A nanobody against a Brevundimonas phage tail terminator-like protein

The surface this nanobody covers on its target, a phage tail terminator-like protein from Brevundimonas, is a stretch of helix near the N-terminus and the long loop that follows it. It offers a mixture of aliphatic and aromatic side chains, a few small polar ones, and backbone available for hydrogen bonding.

Target sequence: MQKVTDALLSRVGSLVLSPALPVAYPGLSFTPPAGGKYLTAEVFYNAPRWEGATSGRMDQGLLQITVVWPKGVATIQPITVADAVRSHFAKGTELFSNGRKVTVSQEPRIATPLIEDSRTLVPVTIPWVSA

Starting nanobody sequence: QVQLVESVGGLVQPGDSLRLSCAASGPNFESYPVAWFRQVPGKEREFVSHIEVFGATKYADSVEGRFTISRDSAKRTVYLQMNTLAPEDTAAYYCAAASTVGEDYTLPEALDSWGQGTLVTVSS

In silico complex, binder last:
Amino acid sequence: MQKVTDALLSRVGSLVLSPALPVAYPGLSFTPPAGGKYLTAEVFYNAPRWEGATSGRMDQGLLQITVVWPKGVATIQPITVADAVRSHFAKGTELFSNGRKVTVSQEPRIATPLIEDSRTLVPVTIPWVSA
Amino acid sequence: QVQLVESVGGLVQPGDSLRLSCAASGPNFESYPVAWFRQVPGKEREFVSHIEVFGATKYADSVEGRFTISRDSAKRTVYLQMNTLAPEDTAAYYCAAASTVGEDYTLPEALDSWGQGTLVTVSS
Repeated sequence: MQKVTDALLSRVGSLVLSPALPVAYPGLSFTPPAGGKYLTAEVFYNAPRWEGATSGRMDQGLLQITVVWPKGVATIQPITVADAVRSHFAKGTELFSNGRKVTVSQEPRIATPLIEDSRTLVPVTIPWVSA
Repeated sequence: QVQLVESVGGLVQPGDSLRLSCAASGPNFESYPVAWFRQVPGKEREFVSHIEVFGATKYADSVEGRFTISRDSAKRTVYLQMNTLAPEDTAAYYCAAASTVGEDYTLPEALDSWGQGTLVTVSS
């Protein structure tokens, strides 16, 4: 599981975005920047799948990247960032960490923006599997 | 804003090893890529190495195999282990951090926080 998280979060670190953005990584302290533009990343582990009764174990889960943007700015901006995140994690992308392979198993899903009092959130959900 | 402080450098002999550390105070350092640069007076800053939060390290060709970058997030510190030092490694060494991802950290303009620098002298 550590290798899966390392592979996914390393891939987050290679996102080339316009504008360039900071990332709040899971387990690390983070204070939002003054401009209010950043990503959060979180890895979720689901119950493993089994290809046979006692064999063929496959780990699975989600990487959620949320685009955080200040309220009062055109929503096309954070949606455009979300689209770049989706493209960076296209279905079939293979990632490696210390001999462990992680594959993006489905096209990432961009959720409807969530409007909060001071910010807009655009979640991007990226399903993954690892054997 | 992140503030960075390099350890004291030193005067060493060719072939010696030296480890520099870069200690951070302020927010978000654990989530920042960090790079080492060096500068000889009269020349531009030269990339030495960088380390990402979760991932790859990179080294300038001139130091690869001799220098190792590492980080200890719990101590909020990045290290540069310099082995097999030679006179051409004499320079002021700077640590720097970037608040954003996906930049080319071999370029000084990608780094938005810089330490004061520390002098490493390798005698000839």

Numbering is sequential along each chain, with no antibody scheme applied. At the start, the binder's CDR1 lies against target Y25, L28, F30 and T31, CDR2 against L9 and Y25, and CDR3 against G13, L15, A20, L21 and V23. All structures here are predicted, and every binding outcome is computed from them rather than measured. Each mutant carries one substitution and is compared with the parent sequence, meaning the best design up to that point.

1. Scoring G102->K against the target places its predicted binding far below that of the parent sequence. G102, in CDR3, makes backbone hydrogen bonds to the backbone of target G13 and L15, where the helix ends. With lysine, the nanobody cannot be placed reliably on the target. Such a close approach of two main chains may depend on glycine's small size or conformational freedom, and G102 stays.

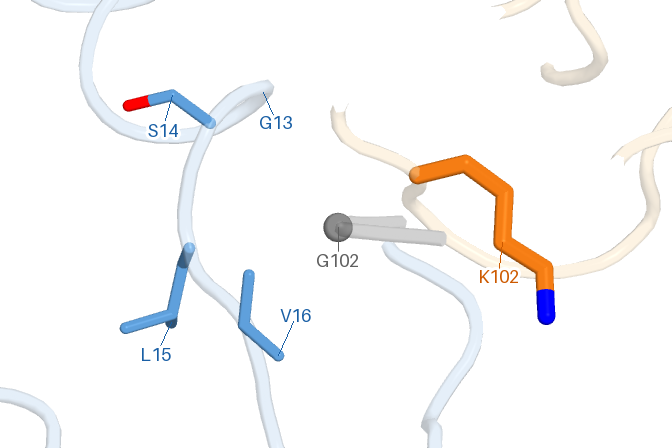
Binder G102->K beside target G13, S14, L15 and V16, with the old side chain in gray, the new one in orange and target residues in blue. Dashes in these pictures mark polar contacts in a single prediction; the text counts only contacts that most of the models share.

2. S31->T, compared with the parent sequence, produces much looser predicted binding. The serine, in CDR1, rests against target Y25, whereas the threonine mutant has no well-defined binding mode. Threonine adds only a methyl group, so branching next to the backbone may be awkward here. The substitution is dropped.

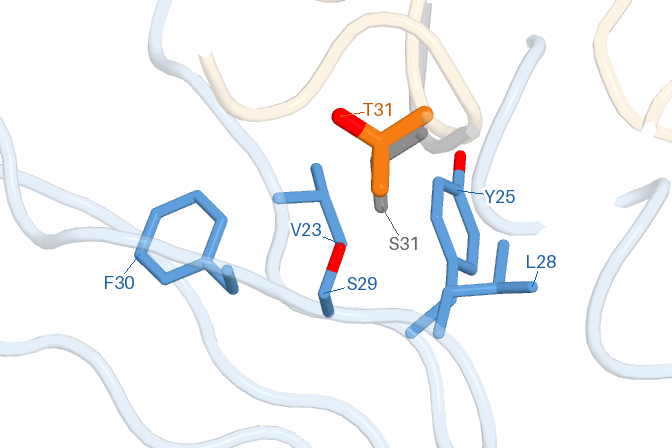
Binder S31->T with target V23, Y25, L28, S29 and F30.

3. For E103->R, the computed verdict is an improved binder. This CDR3 position only grazes target A20, whether it holds glutamate or arginine. The charge is reversed, but no new salt bridge or hydrogen bond appears, so the contacts do not explain the gain. R103 joins the parent sequence.

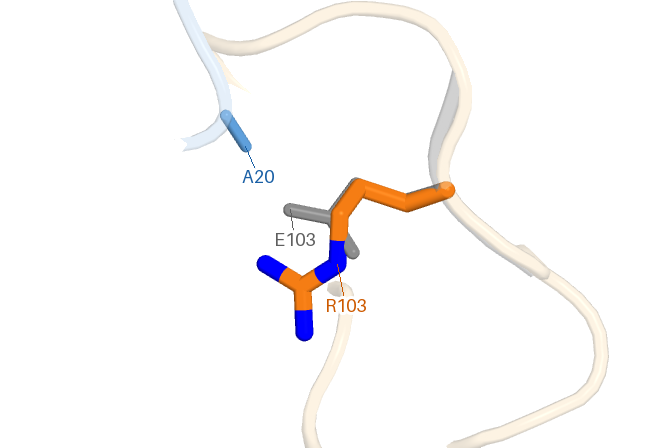
Binder E103->R near target A20.

4. Put simply, F54->M is predicted to leave the binder sticking about as well as before. The phenylalanine, in CDR2, lies against target L9 and Y25. Methionine keeps L9 and exchanges Y25 for D6 and S10 on the helix. A flexible hydrophobic side chain seems able to make up for the ring by finding different neighbours, but with no clear gain the parent keeps F54.

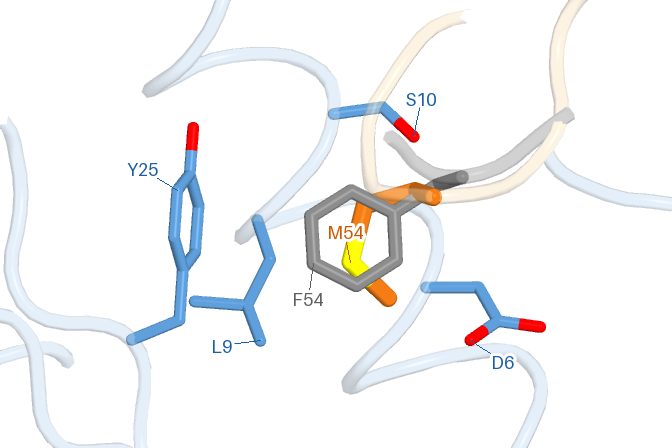
Binder F54->M among target D6, L9, S10 and Y25.

5. In the T100->S mutant, the binder's modelled hold on the target is far weaker. T100, in CDR3, nestles against target A20 and L21, and with serine the position of the whole nanobody becomes uncertain. Serine retains the hydroxyl but lacks the methyl, which suggests that this small nonpolar contact matters. T100 is retained.

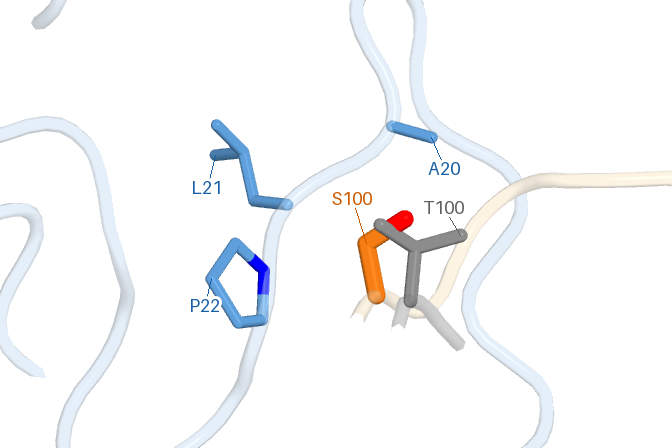
Binder T100->S beside target A20, L21 and P22.

6. G102->M ranks far below the parent sequence in predicted binding. In the current parent, G102 makes its main-chain hydrogen bond to target G13 alone, and with methionine no dependable complex emerges. Since methionine is neutral, lysine's charge is unlikely to be the whole difficulty at this position. Glycine remains.

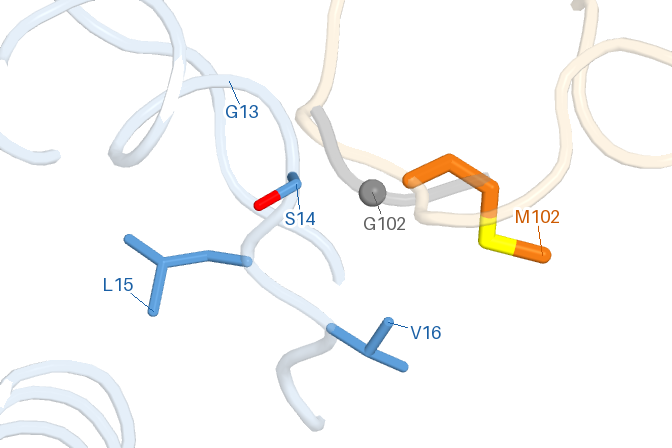
Binder G102->M with target G13, S14, L15 and V16.

7. R103->S, set against the parent sequence, gives much looser computed binding. Arginine only brushes target A20, yet the serine mutant has no convincing placement on the target. Simply removing the original negative charge therefore seems insufficient to explain arginine's advantage. A long side chain may help the loop in some way the contacts do not reveal, and R103 is kept.

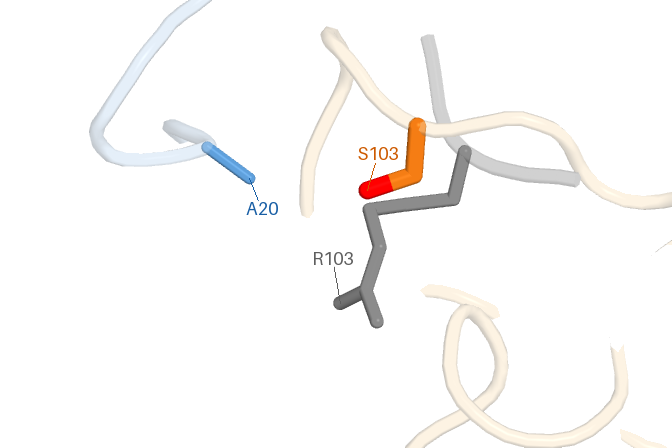
Binder R103->S near target A20.

8. The verdict on S31->N is a predicted improvement in binding. Where serine just leans on target Y25, asparagine contacts both Y25 and L28 and hydrogen bonds to the backbone of Y25 and S29. Its amide plausibly reaches main-chain groups that the shorter hydroxyl side chains of serine and threonine cannot. N31 is carried forward alongside R103.

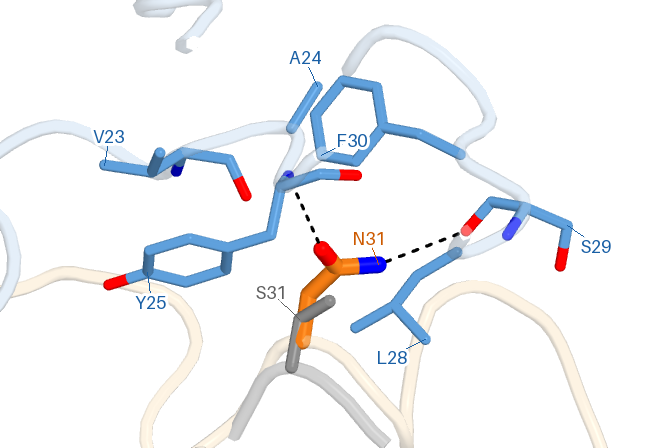
Binder S31->N with target V23, A24, Y25, L28, S29 and F30.

9. In short, A56->G is expected to make the binder stick more tightly. Neither alanine nor glycine at this CDR2 position makes a persistent contact with the target, but the neighbouring binder residue, G55, gains a backbone hydrogen bond to target S10. The effect is probably indirect, with a second glycine letting the loop turn toward the helix. The parent sequence now carries N31, G56 and R103.

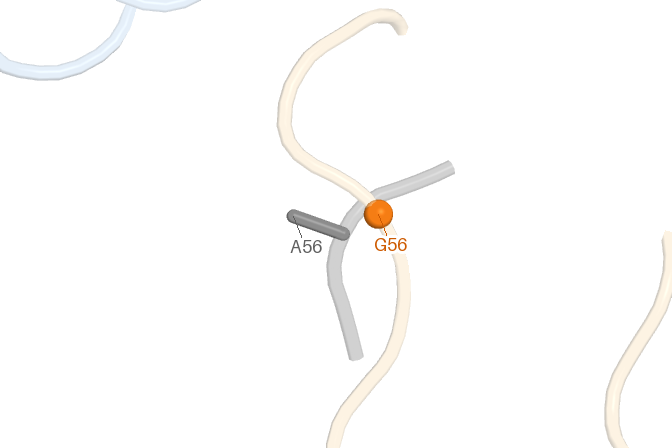
Binder A56->G, with no target residue close enough to be drawn.

10. With G102->L, the predicted grip on the target is much weaker. The backbone hydrogen bond to target G13 disappears, and leucine only skims G13, L15, V16 and A20. Binder T100, V101 and R103 pick up contacts with target P22, L15 and V16 respectively, while binder G55 loses its bond to target S10. The extra packing apparently cannot repay the lost hydrogen bonds, and the mutant is set aside.

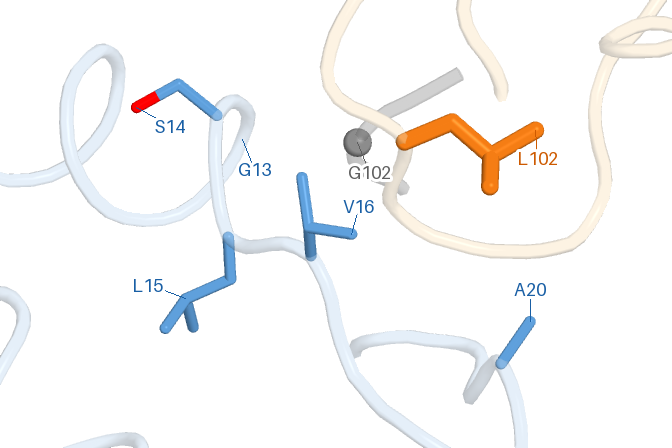
Binder G102->L beside target G13, S14, L15, V16 and A20.

11. Scoring F54->G puts its computed binding far below the parent's. In this parent the ring touches target L9, S10 and Y25, whereas glycine offers just a backbone hydrogen bond to S10. Binder G56 also bonds to S10, and binder E52 and T100 gain contacts with target G13 and P22 respectively, but G102 loses its bond to target G13. These scattered additions seem a poor exchange for a hydrophobic side chain spanning helix and loop. F54 stays.

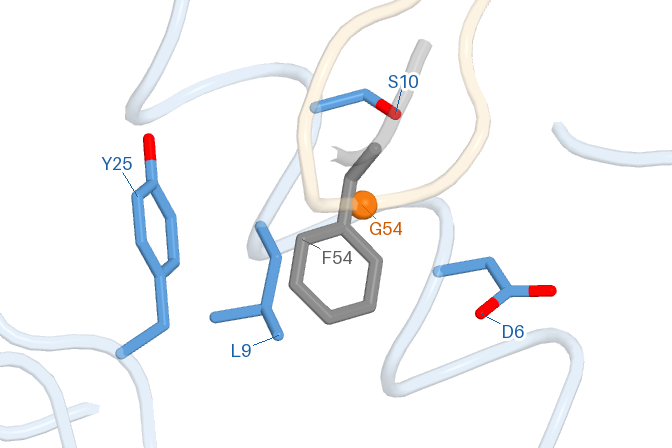
Binder F54->G with target D6, L9, S10 and Y25.

12. S99->L produces far looser modelled binding than the parent sequence. The serine, in CDR3, makes glancing contact with target L21 and P22, and leucine does so with P22 only. Binder G102 even regains its backbone hydrogen bond to target L15. The contacts do not account for so large a loss, and the parent keeps S99.

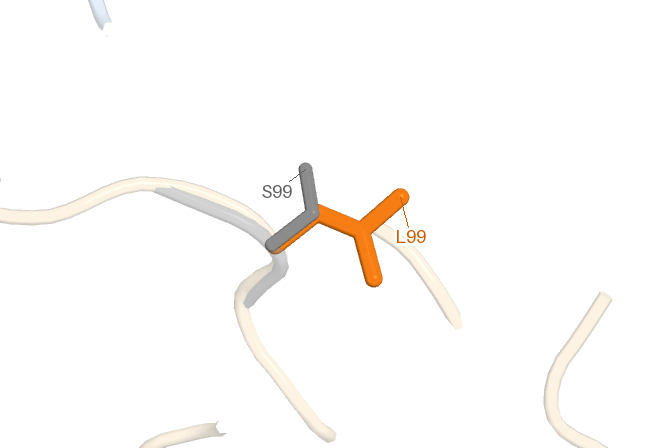
Binder S99->L, with no target residue near enough to be drawn.

13. For F54->N, the predicted verdict is a badly impaired binder. The ring's packing against target L9, S10 and Y25 gives way to a complex with no trustworthy arrangement. Taken with the methionine and glycine mutants, this suggests that the site needs hydrophobic bulk, which a short polar amide cannot supply. The parent is unchanged.

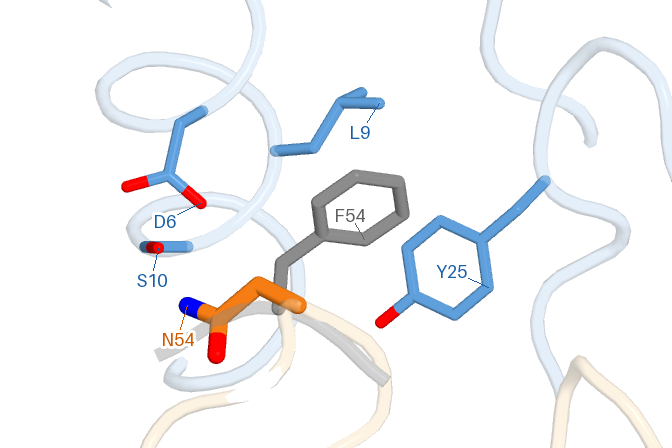
Binder F54->N, laid onto the parent's pose, with target D6, L9, S10 and Y25.

14. Put plainly, N28->F is predicted to make the binder stick far less tightly. N28, in CDR1, sits against target F30 and T31 and hydrogen bonds to the T31 backbone. With phenylalanine, the binding mode is unresolved. Although it would have an aromatic neighbour in target F30, the ring is bulkier than the amide and cannot make that hydrogen bond, and either could explain the loss. N28 is retained.

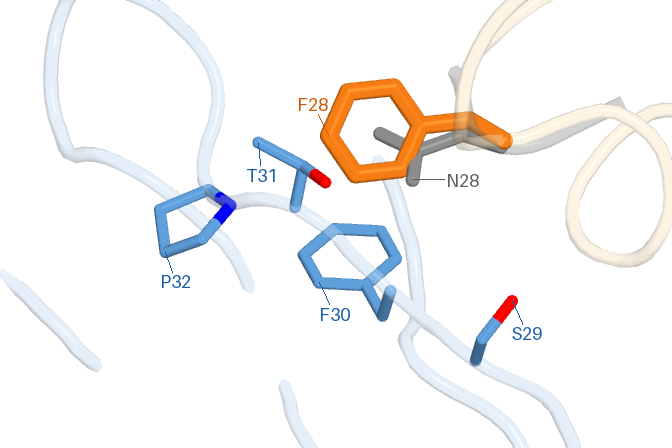
Binder N28->F, laid onto the parent's pose, with target S29, F30, T31 and P32.

15. In the V53->Y mutant, the computed hold on the target is far weaker. V53, in CDR2, touches target Y25, and the tyrosine mutant cannot be positioned with any certainty. Binder N31 and F54 already lie against the same target residue, so there may be no room for another large ring. Valine stays.

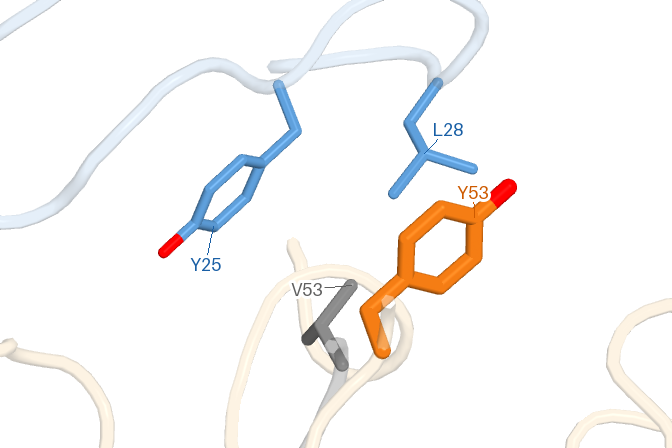
Binder V53->Y beside target Y25 and L28.

16. G102->Y falls below the parent sequence in predicted binding, though less severely than the other substitutions at this position. Tyrosine keeps the backbone hydrogen bond to target G13 and adds one to L15, so size alone does not forbid the close approach. Binder E52 gains a hydrogen bond to target S10, and binder T100 and V101 gain contacts with target P22 and L15. However, binder E30 loses target L28, and both the F54 contact and the G55 hydrogen bond to target S10 disappear. Accommodating the ring seems to come at the expense of the other two loops, and G102 is kept.

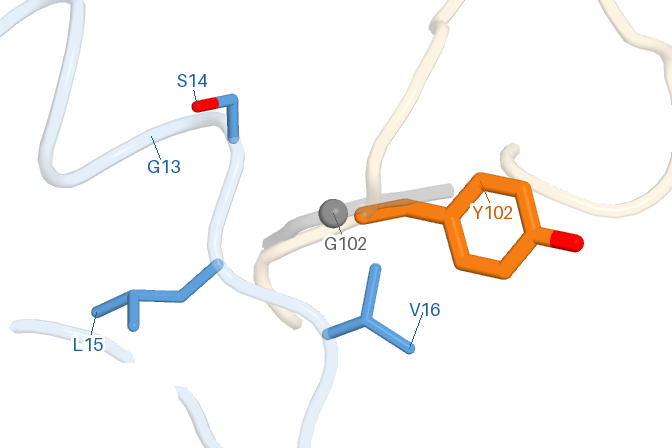
Binder G102->Y with target G13, S14, L15 and V16.

The best design overall is mutant 9, which combines E103->R, S31->N and A56->G. Its predicted binding is far better than that of the starting nanobody, and its interface is modelled with confidence.

Final sequence: QVQLVESVGGLVQPGDSLRLSCAASGPNFENYPVAWFRQVPGKEREFVSHIEVFGGTKYADSVEGRFTISRDSAKRTVYLQMNTLAPEDTAAYYCAAASTVGRDYTLPEALDSWGQGTLVTVSS

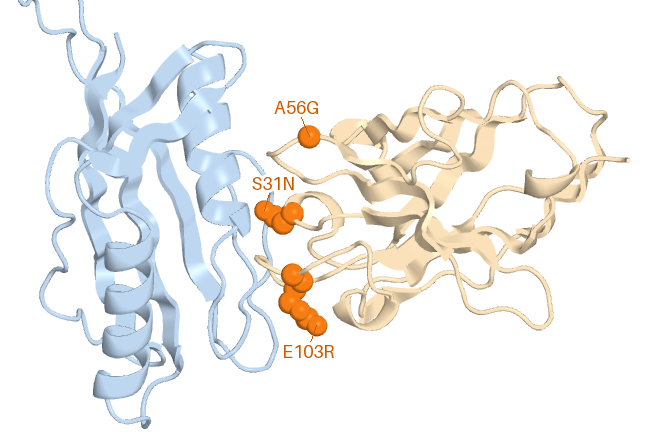
The whole final complex, with the target in pale blue, the binder in pale orange and the substitutions S31->N, A56->G and E103->R as orange spheres.

Against this target, the predictions favor a binder that hydrogen bonds to exposed backbone and fits closely around a few hydrophobic side chains. In CDR1, that means asparagine at binder positions 28 and 31, bonding to the main chain of target T31, Y25 and S29, with E30 resting on target L28. In CDR2, they favor compact V53 against target Y25, a large hydrophobic residue at 54 against target L9 (phenylalanine or, about equally, methionine), and glycine at 56, which appears to help G55 reach target S10. In CDR3, T100 covers target A20 and L21, while V101, which is never varied, and G102 pair with the backbone of target L21 and G13. Serine at 99 and arginine at 103 are preferred for reasons the contacts leave open.

The predictions disfavor aromatic rings at binder positions 28 and 53, threonine at 31, glycine or asparagine at 54, leucine at 99, serine at 100 or 103, and every replacement tried for G102. They also count against substitutions that gain scattered new contacts while giving up the backbone hydrogen bonds already in place.